# Fitting a helical minibinder to an RCK domain protein

A phenylalanine stood out at one end of this binding site, the only aromatic residue on a helical surface rich in alanine. The target was an RCK N-terminal domain-containing protein from Nitrobacteraceae, possibly a single domain of it, and the binder was an 89-residue minibinder. Nothing was measured in a lab: every structure was computed, and each effect was judged from the modelled interface.

Target sequence: MIVTEVQDQAIAARIALIVGADRFDQLFQAVRFDELDGDILYVYARDEDSAAEMEDEFALHISIVASKILDRQINVVLVLPRQLMKSDL

Starting binder: MSLKERVQRTRDQIVKVANEVLAKSGLSAYQKQVLMFIVFEFFEKMEKPGDIYGFIEELKEKAEKAEDPEFKRALKEFRKRLIELAAAN

The two are predicted to dock like this:
């Protein structure tokens, strides 16, 4: 399923309140909660370092928040740099 | 148009106005998400289009309590835009 713009905004808003201003502005700038493929949520972070840190520290937070908003089971959160997002067409 | 459809149309209009206000603001990424969180919290309680009037009053109180000048200014502009939206509908 493709995460809609409104769903992406809802996930981001909830995550911001959980992680706080400093961490959100550091790691979640330009984040996109993009697609749920099976039980894998694809998340795109600004760069490789942000993606690695976000996955390492916040994968569980993201899975819980996104599972509730999407009403879907999420077992894996995969965070990639935005340059890997499929925007070609 | 059903009540459900009119509520959803109003929600879509509110999100559009919120995003327009945020795009012109000097808010941090985190502060933008706080405003969107306020919007999504209202949506959970919204039962009819006219509930926007109660939300407009709530925004007045939140703007008065806001300590950050840029966030206070964004809330006031958002409230002004929602008054205009309500008057147009």
């Amino acid at each position: 399923m493709i995460v809609t713009e409104v769903q992406d905004q809802a996930i981001a808003a909830r995550i911001a309140l959980i992680v706080g201003a400093d961490r959100f502005d550091q790691l979640f700038q330009a984040v996109r909660f993009d697609e749920l493929d099976g039980d894998i949520l694809y998340v795109y972070a600004r760069d490789e370092d942000s993606a690695a840190e976000m996955e390492d520290e916040f994968a569980l937070h993201i899975s819980i928040v996104a599972s509730k908003i999407l009403d879907r089971q999420i077992n894996v959160v995969l965070v990639l740099p935005r340059q890997l997002m499929k925007s070609d067409l | 148009m059903s009540l459900k459809e009119r509520v959803q149309r109003t929600r879509d209009q509110i999100v559009k106005v919120a995003n327009e206000v945020l795009a012109k603001s000097g808010l941090s990424a985190y502060q933008k998400q706080v405003l969107m969180f306020i919007v999504f919290e209202f949506f959970e309680k919204m039962e009819k289009p006219g509930d926007i009037y109660g939300f407009i009053e709530e925004l007045k109180e939140k703007a008065e309590k806001a300590e950050d000048p840029e966030f206070k200014r964004a809330l006031k502009e958002f409230r002004k835009r929602l008054i205009e939206l309500a008057a147009a509908n």

The binder's second helix made most of the contacts. Its A29 and Y30 lay by the target's F24, Q33 and F37 covered the middle of the site, and F40 reached the far end. From the first helix, N19 hydrogen-bonded to the target's Q9. Each variant was built on the best design so far, the incumbent, and compared with it. All mutations were in the binder.

## The second helix and its neighbour

The first variant was Q33D+F37W+E41R. Q33 had packed against the target's A12, A13, A16 and F24 and hydrogen-bonded to the backbone of A13, F37 had rested on the target's R14 and L17, and E41 had grazed R14. Predicted affinity fell sharply, and the model could no longer place the binder with confidence. Aspartate cannot donate a hydrogen bond as glutamine can, tryptophan needs more room, and a new arginine could repel R14. Any of these might have contributed.

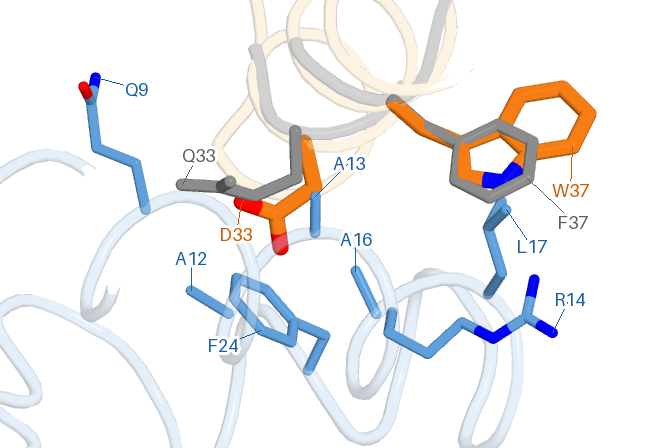
Q33D and F37W laid onto the earlier design's pose near the target's A13, R14, L17 and F24, with old side chains gray, new ones orange and target residues blue. Throughout, dashed lines are the polar contacts of just the one model drawn; only those that persist from model to model count as bonds in the text.

V15H changed a first-helix valine that only brushed the target's Q9. The variant was expected to be a weaker binder. The histidine did form a hydrogen bond to Q9, so the new contact does not explain the loss. One possibility is that the bond failed to repay the cost of fitting a polar ring there: a hydrogen bond is not automatically a gain.

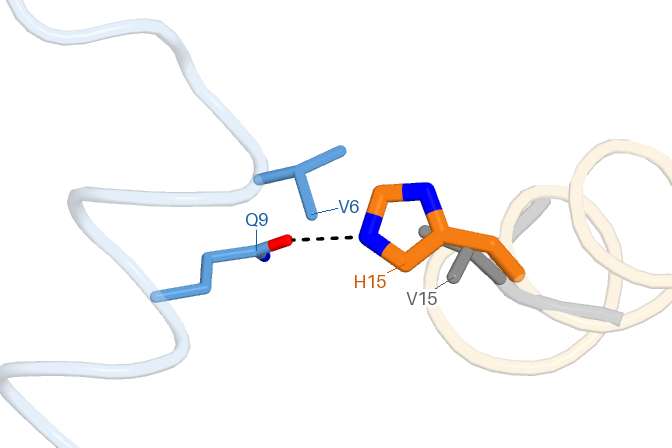
V15H beside the target's V6 and Q9.

A29W+F40S altered both ends of the contact strip. A29 had sat against the target's F24, while F40 had covered the target's V6, Q9 and A10. The pair was predicted to impair binding severely, and no reliable pose emerged. Tryptophan may have been too large for the alanine's place, and serine would have given up most of the phenylalanine's nonpolar surface, but the two effects could not be separated.

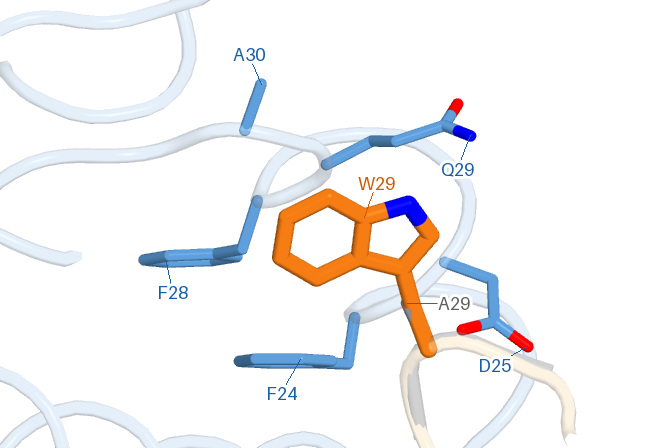
A29W with the target's F24, D25, F28, Q29 and A30.

Next came Y30I+Q33L. Y30 had lain across the target's A16, G20, A21 and F24, with a backbone hydrogen bond to D25, and Q33 had bonded to the backbone of A13 beside it. Predicted affinity decreased steeply, leaving the binder's position uncertain. Glycine and alanine leave a shallow surface that suits a flat ring, which branched isoleucine probably covered poorly. Leucine, for its part, has no side-chain hydrogen bond to offer.

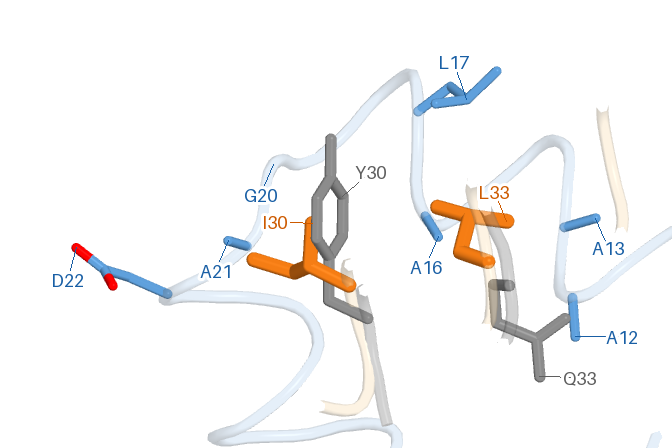
Y30I and Q33L overlaid on the earlier pose, near the target's A12, A13, A16, G20 and A21.

F37W was then tested alone, enlarging the ring that lay on the target's R14 and L17. It was predicted to impair binding, though less than the triple mutation that had included it. Again there was no dependable pose. Aromatic character alone was evidently not enough, which suggests that the space over leucine and the nonpolar stem of arginine fitted the smaller ring better.

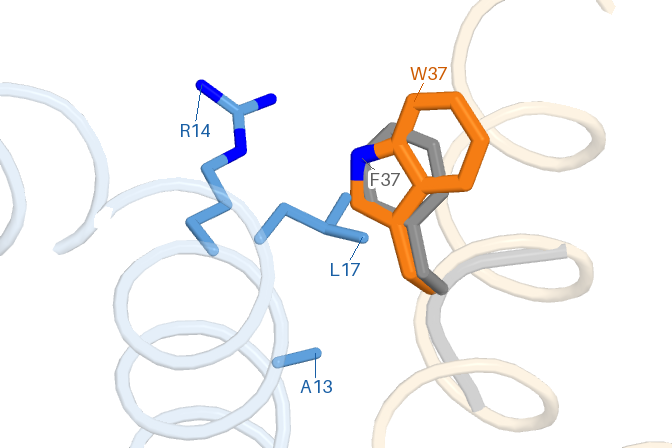
F37W next to the target's A13, R14 and L17.

In V15T+F40I, the valine at the fringe of the target's Q9 became threonine, and the phenylalanine over V6, Q9 and A10 became isoleucine. This was expected to be a much weaker binder, and the model did not settle on a complex. F40 had made the broader contact, so the loss of its reach is a plausible cause, although the added polarity at position 15 could also have mattered.

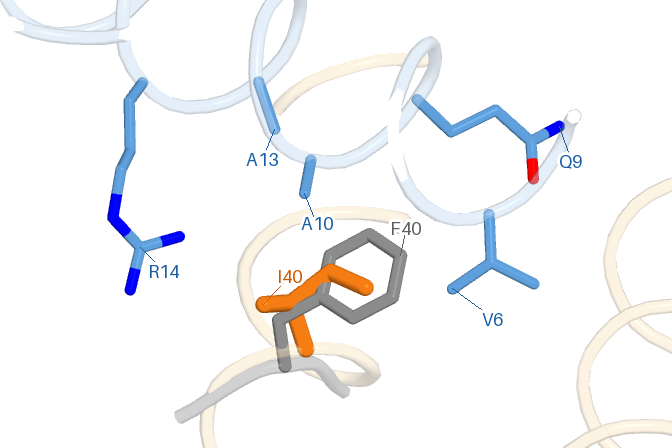
F40I among the target's V6, Q9, A10, A13 and R14.

Q33F+M36L+F37K reworked the middle of the helix. It replaced the glutamine bonded to the target's A13, a methionine lightly touching Q9 and A13, and the ring on R14 and L17. Predicted affinity dropped a long way, with no trustworthy arrangement to inspect. Lysine would have brought a positive charge next to R14 while removing aromatic packing. That offers one explanation, without clearing the other two mutations.

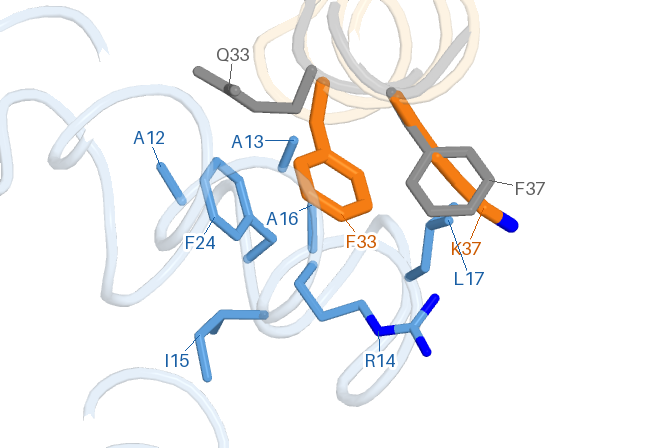
Q33F and F37K superimposed on the earlier pose, with the target's A12, A13, R14, L17 and F24.

Y30R+M36E put charges in place of the tyrosine spanning the target's A16, G20, A21 and F24 and the methionine at the edge of Q9 and A13. A large decrease in predicted affinity followed, and the docking became uncertain. Charged groups pay a price for leaving water, and a surface made largely of alanine probably offered little in return.

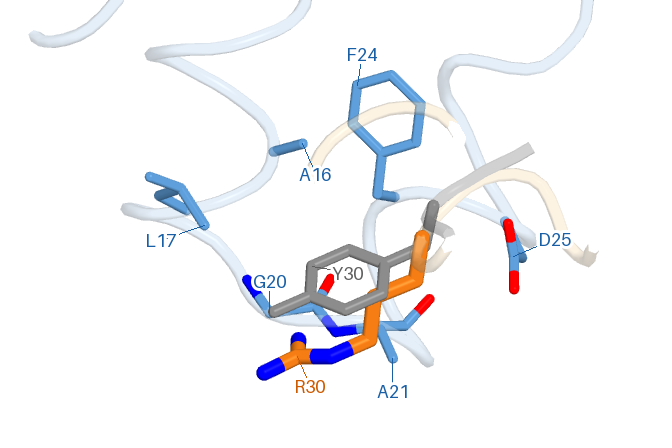
Y30R laid onto the earlier pose by the target's A16, G20, A21, F24 and D25.

A29I+Y30K+F40I changed both residues at the target's F24 end of the site, along with the ring over V6, Q9 and A10. The combination was predicted to impair binding heavily and gave no convincing pose. Removing an aromatic ring from each end may have left too little to hold the helix in place. The effect of the bulkier residue at position 29 remained unknown.

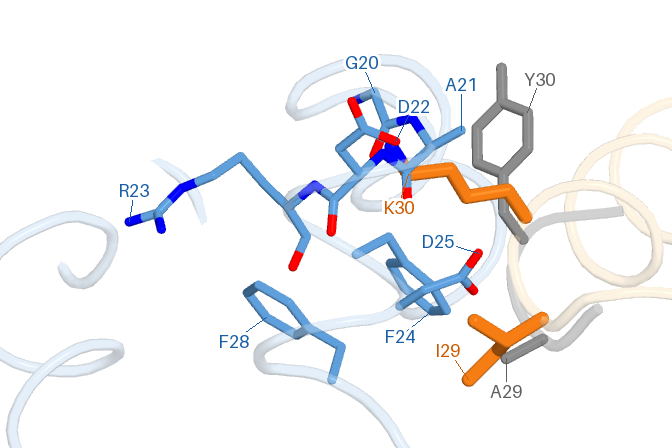
A29I and Y30K set on the earlier pose near the target's G20, A21, F24 and D25.

## The outer surface

Q8E+K48E changed a first-helix glutamine and a loop lysine, neither of which had steady contact with the target. Predicted affinity was essentially unchanged, and the starting design remained the incumbent. The glutamates also stayed clear of the target, suggesting that extra negative charge was tolerated at these positions.

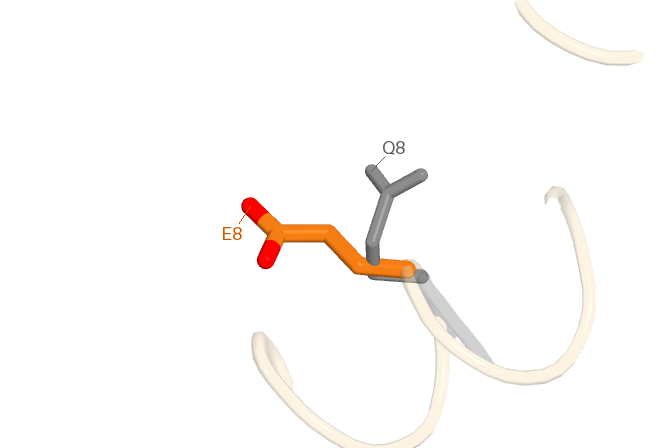
Q8E, with no target residue near enough to be drawn.

## The alanine patch and its flanks

V15I+Q33Y enlarged two side chains: the valine that skimmed the target's Q9, and the glutamine that packed on A12, A13, A16 and F24 and bonded to the A13 backbone. Predicted affinity rose, and this variant became the incumbent. I15 now packed against the target's V6. Y33 lay on Q9, A12, A13 and F24, having given up the A16 contact and the hydrogen bond. Added packing may have outweighed those losses, but neither mutation was tested alone, so the credit belongs to the pair.

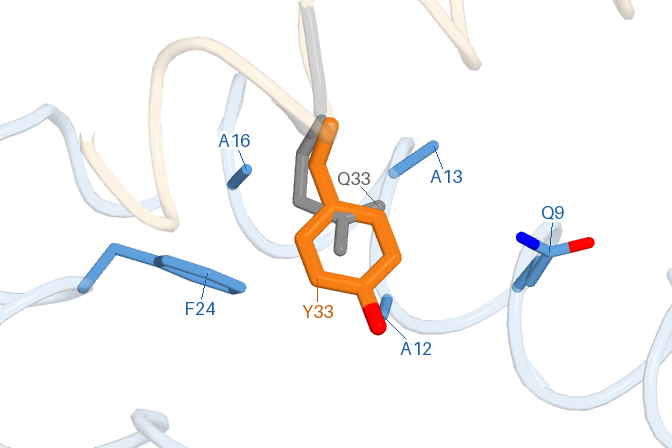
Q33Y against the target's Q9, A12, A13, A16 and F24.

On this new background, F37M swapped the ring on the target's R14 and L17 for a flexible chain. The result was expected to be a far weaker binder, and its placement was unreliable. Methionine is nonpolar but lacks a rigid, flat face. Taken with the tryptophan result, this suggested that position 37 depended on the particular size and shape of phenylalanine.

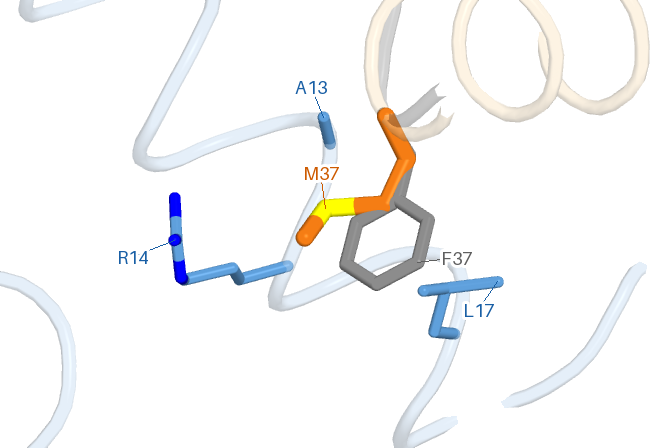
F37M near the target's A13, R14 and L17.

Y33E+E41K replaced the tyrosine over the target's Q9, A12, A13 and F24, as well as a glutamate that in the incumbent formed a salt bridge with R14. Predicted affinity fell greatly, and no well-defined complex was found. Lysine would have turned an attraction to R14 into a repulsion, while glutamate at position 33 would have pressed a charge against alanines. Both are reasonable suspects.

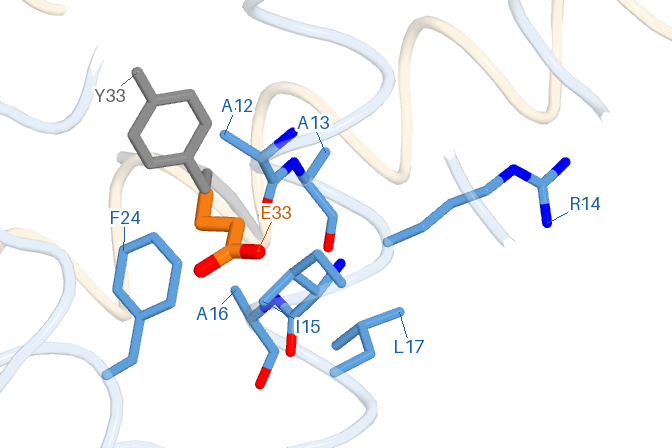
Y33E overlaid on the earlier pose, with the target's A12, A13, R14, A16 and F24.

Y30D was a single mutation of the tyrosine that covered the target's A16, G20, A21 and F24 and made the backbone bond to D25. On its own it was predicted to impair binding drastically, leaving no credible pose. Aspartate is too short to cover that surface and would have brought a negative charge close to D25. Lost packing and repulsion probably acted together.

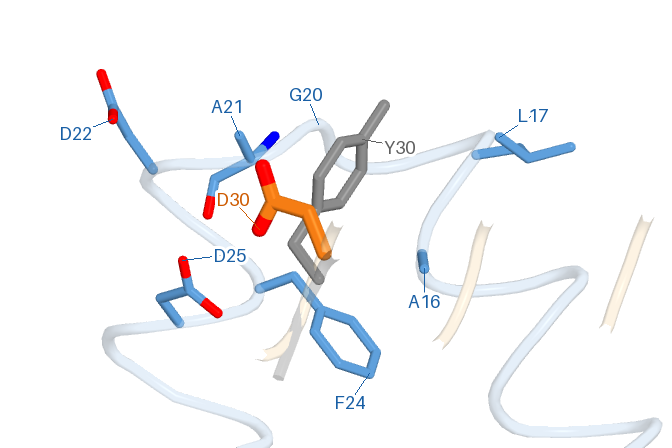
Y30D placed on the earlier pose near the target's A16, G20, A21, F24 and D25.

S28L+F40L combined a change to a loop serine that just reached the target's D25 with a change to the ring on V6, Q9 and A10. Predicted affinity decreased markedly, and the model was unsure where the binder sat. Leucine may not have matched the ring's coverage. A serine just before a helix also often caps it, so S28L could have disturbed the binder itself.

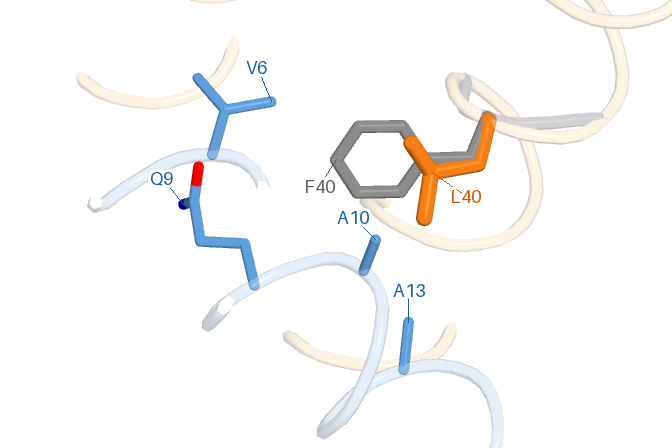
F40L laid onto the earlier pose beside the target's V6, Q9, A10 and A13.

## From the loop and third helix to the contact face

G26N+Y53E+K60E changed a loop glycine and two third-helix residues, none in steady contact with the target. The set was predicted to improve binding and was carried forward as the incumbent. The new residues made no lasting target contacts either, so the interface contacts do not account for the gain. An indirect effect on the binder's fold or charge is possible, and no single mutation can be credited.

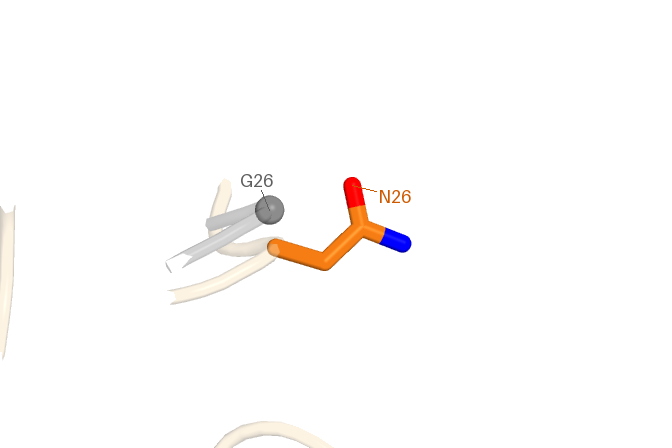
G26N, too far from the target for any of its residues to be drawn.

Y30F+M36F+E44N removed the hydroxyl from the ring over the target's A16, G20, A21 and F24. It also replaced the methionine bordering Q9 and A13 and a glutamate in slight contact with R14. Predicted affinity fell substantially, and the pose lost its certainty. Y30F looks conservative, but with possible crowding at position 36 and a lost charge near R14, this variant could not show whether the hydroxyl mattered.

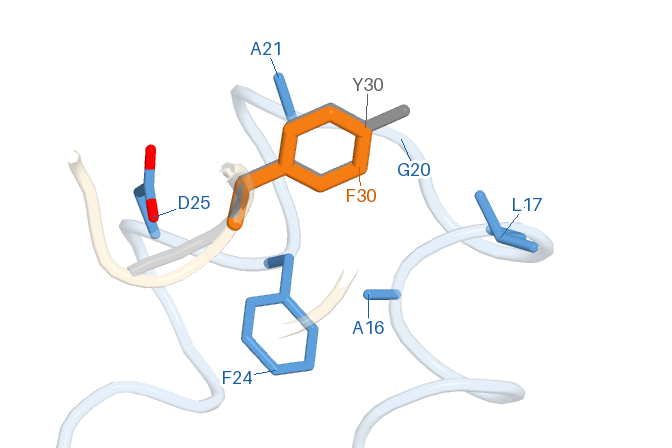
Y30F with the target's A16, G20, A21, F24 and D25.

Y33N put a small amide in place of the ring on the target's Q9, A12, A13 and F24. Predicted affinity increased, making this the incumbent. N33 kept the packing on A12, A13 and F24, let go of Q9, and restored the hydrogen bond to the A13 backbone that glutamine had made. The small alanine side chains likely left that backbone accessible to a compact polar group. Since tyrosine had been accommodated without the bond, it appears to have been helpful but not essential.

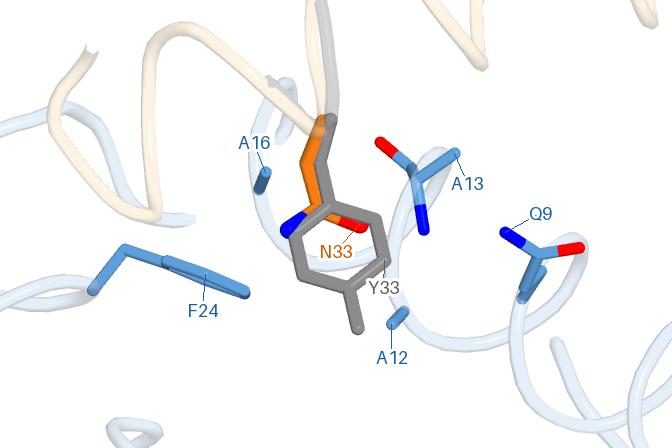
Y33N beside the target's Q9, A12, A13, A16 and F24.

## What the target wants from a binder

The best design carried V15I+G26N+Q33N+Y53E+K60E. It was expected to be a much stronger binder than the start, and its interface was modelled with confidence.

Final binder: MSLKERVQRTRDQIIKVANEVLAKSNLSAYQKNVLMFIVFEFFEKMEKPGDIEGFIEELEEKAEKAEDPEFKRALKEFRKRLIELAAAN

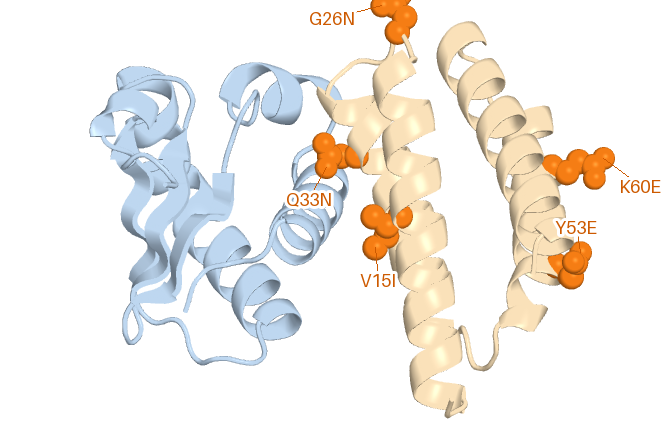
The final complex, with the target pale blue, the binder pale orange and side chains that differ from the start as orange spheres.

The predictions favored a row of aromatic rings on the binder's second helix: Y30 over the target's A16, G20, A21 and F24, F37 over A13, R14 and L17, and F40 over V6, Q9 and A10. Every variant that replaced one of them lost predicted affinity. Single mutations supported this at positions 30 and 37, whereas F40 was only ever changed in combination.

Among those rings, the predictions favored a small neutral amide at position 33, able to bond to the target's A13 backbone. The best design also kept the small A29 against the target's F24, E41 paired with R14 and N19 bonded to Q9, with the nonpolar I15 on V6. These were not tested individually, and N19 was never mutated.

The computed results argued against aspartate at position 30, tryptophan or methionine at 37, and histidine at 15. Less directly, they discouraged charges over the alanine patch and positive side chains facing the target's R14. Added negative charge was best tolerated away from the interface.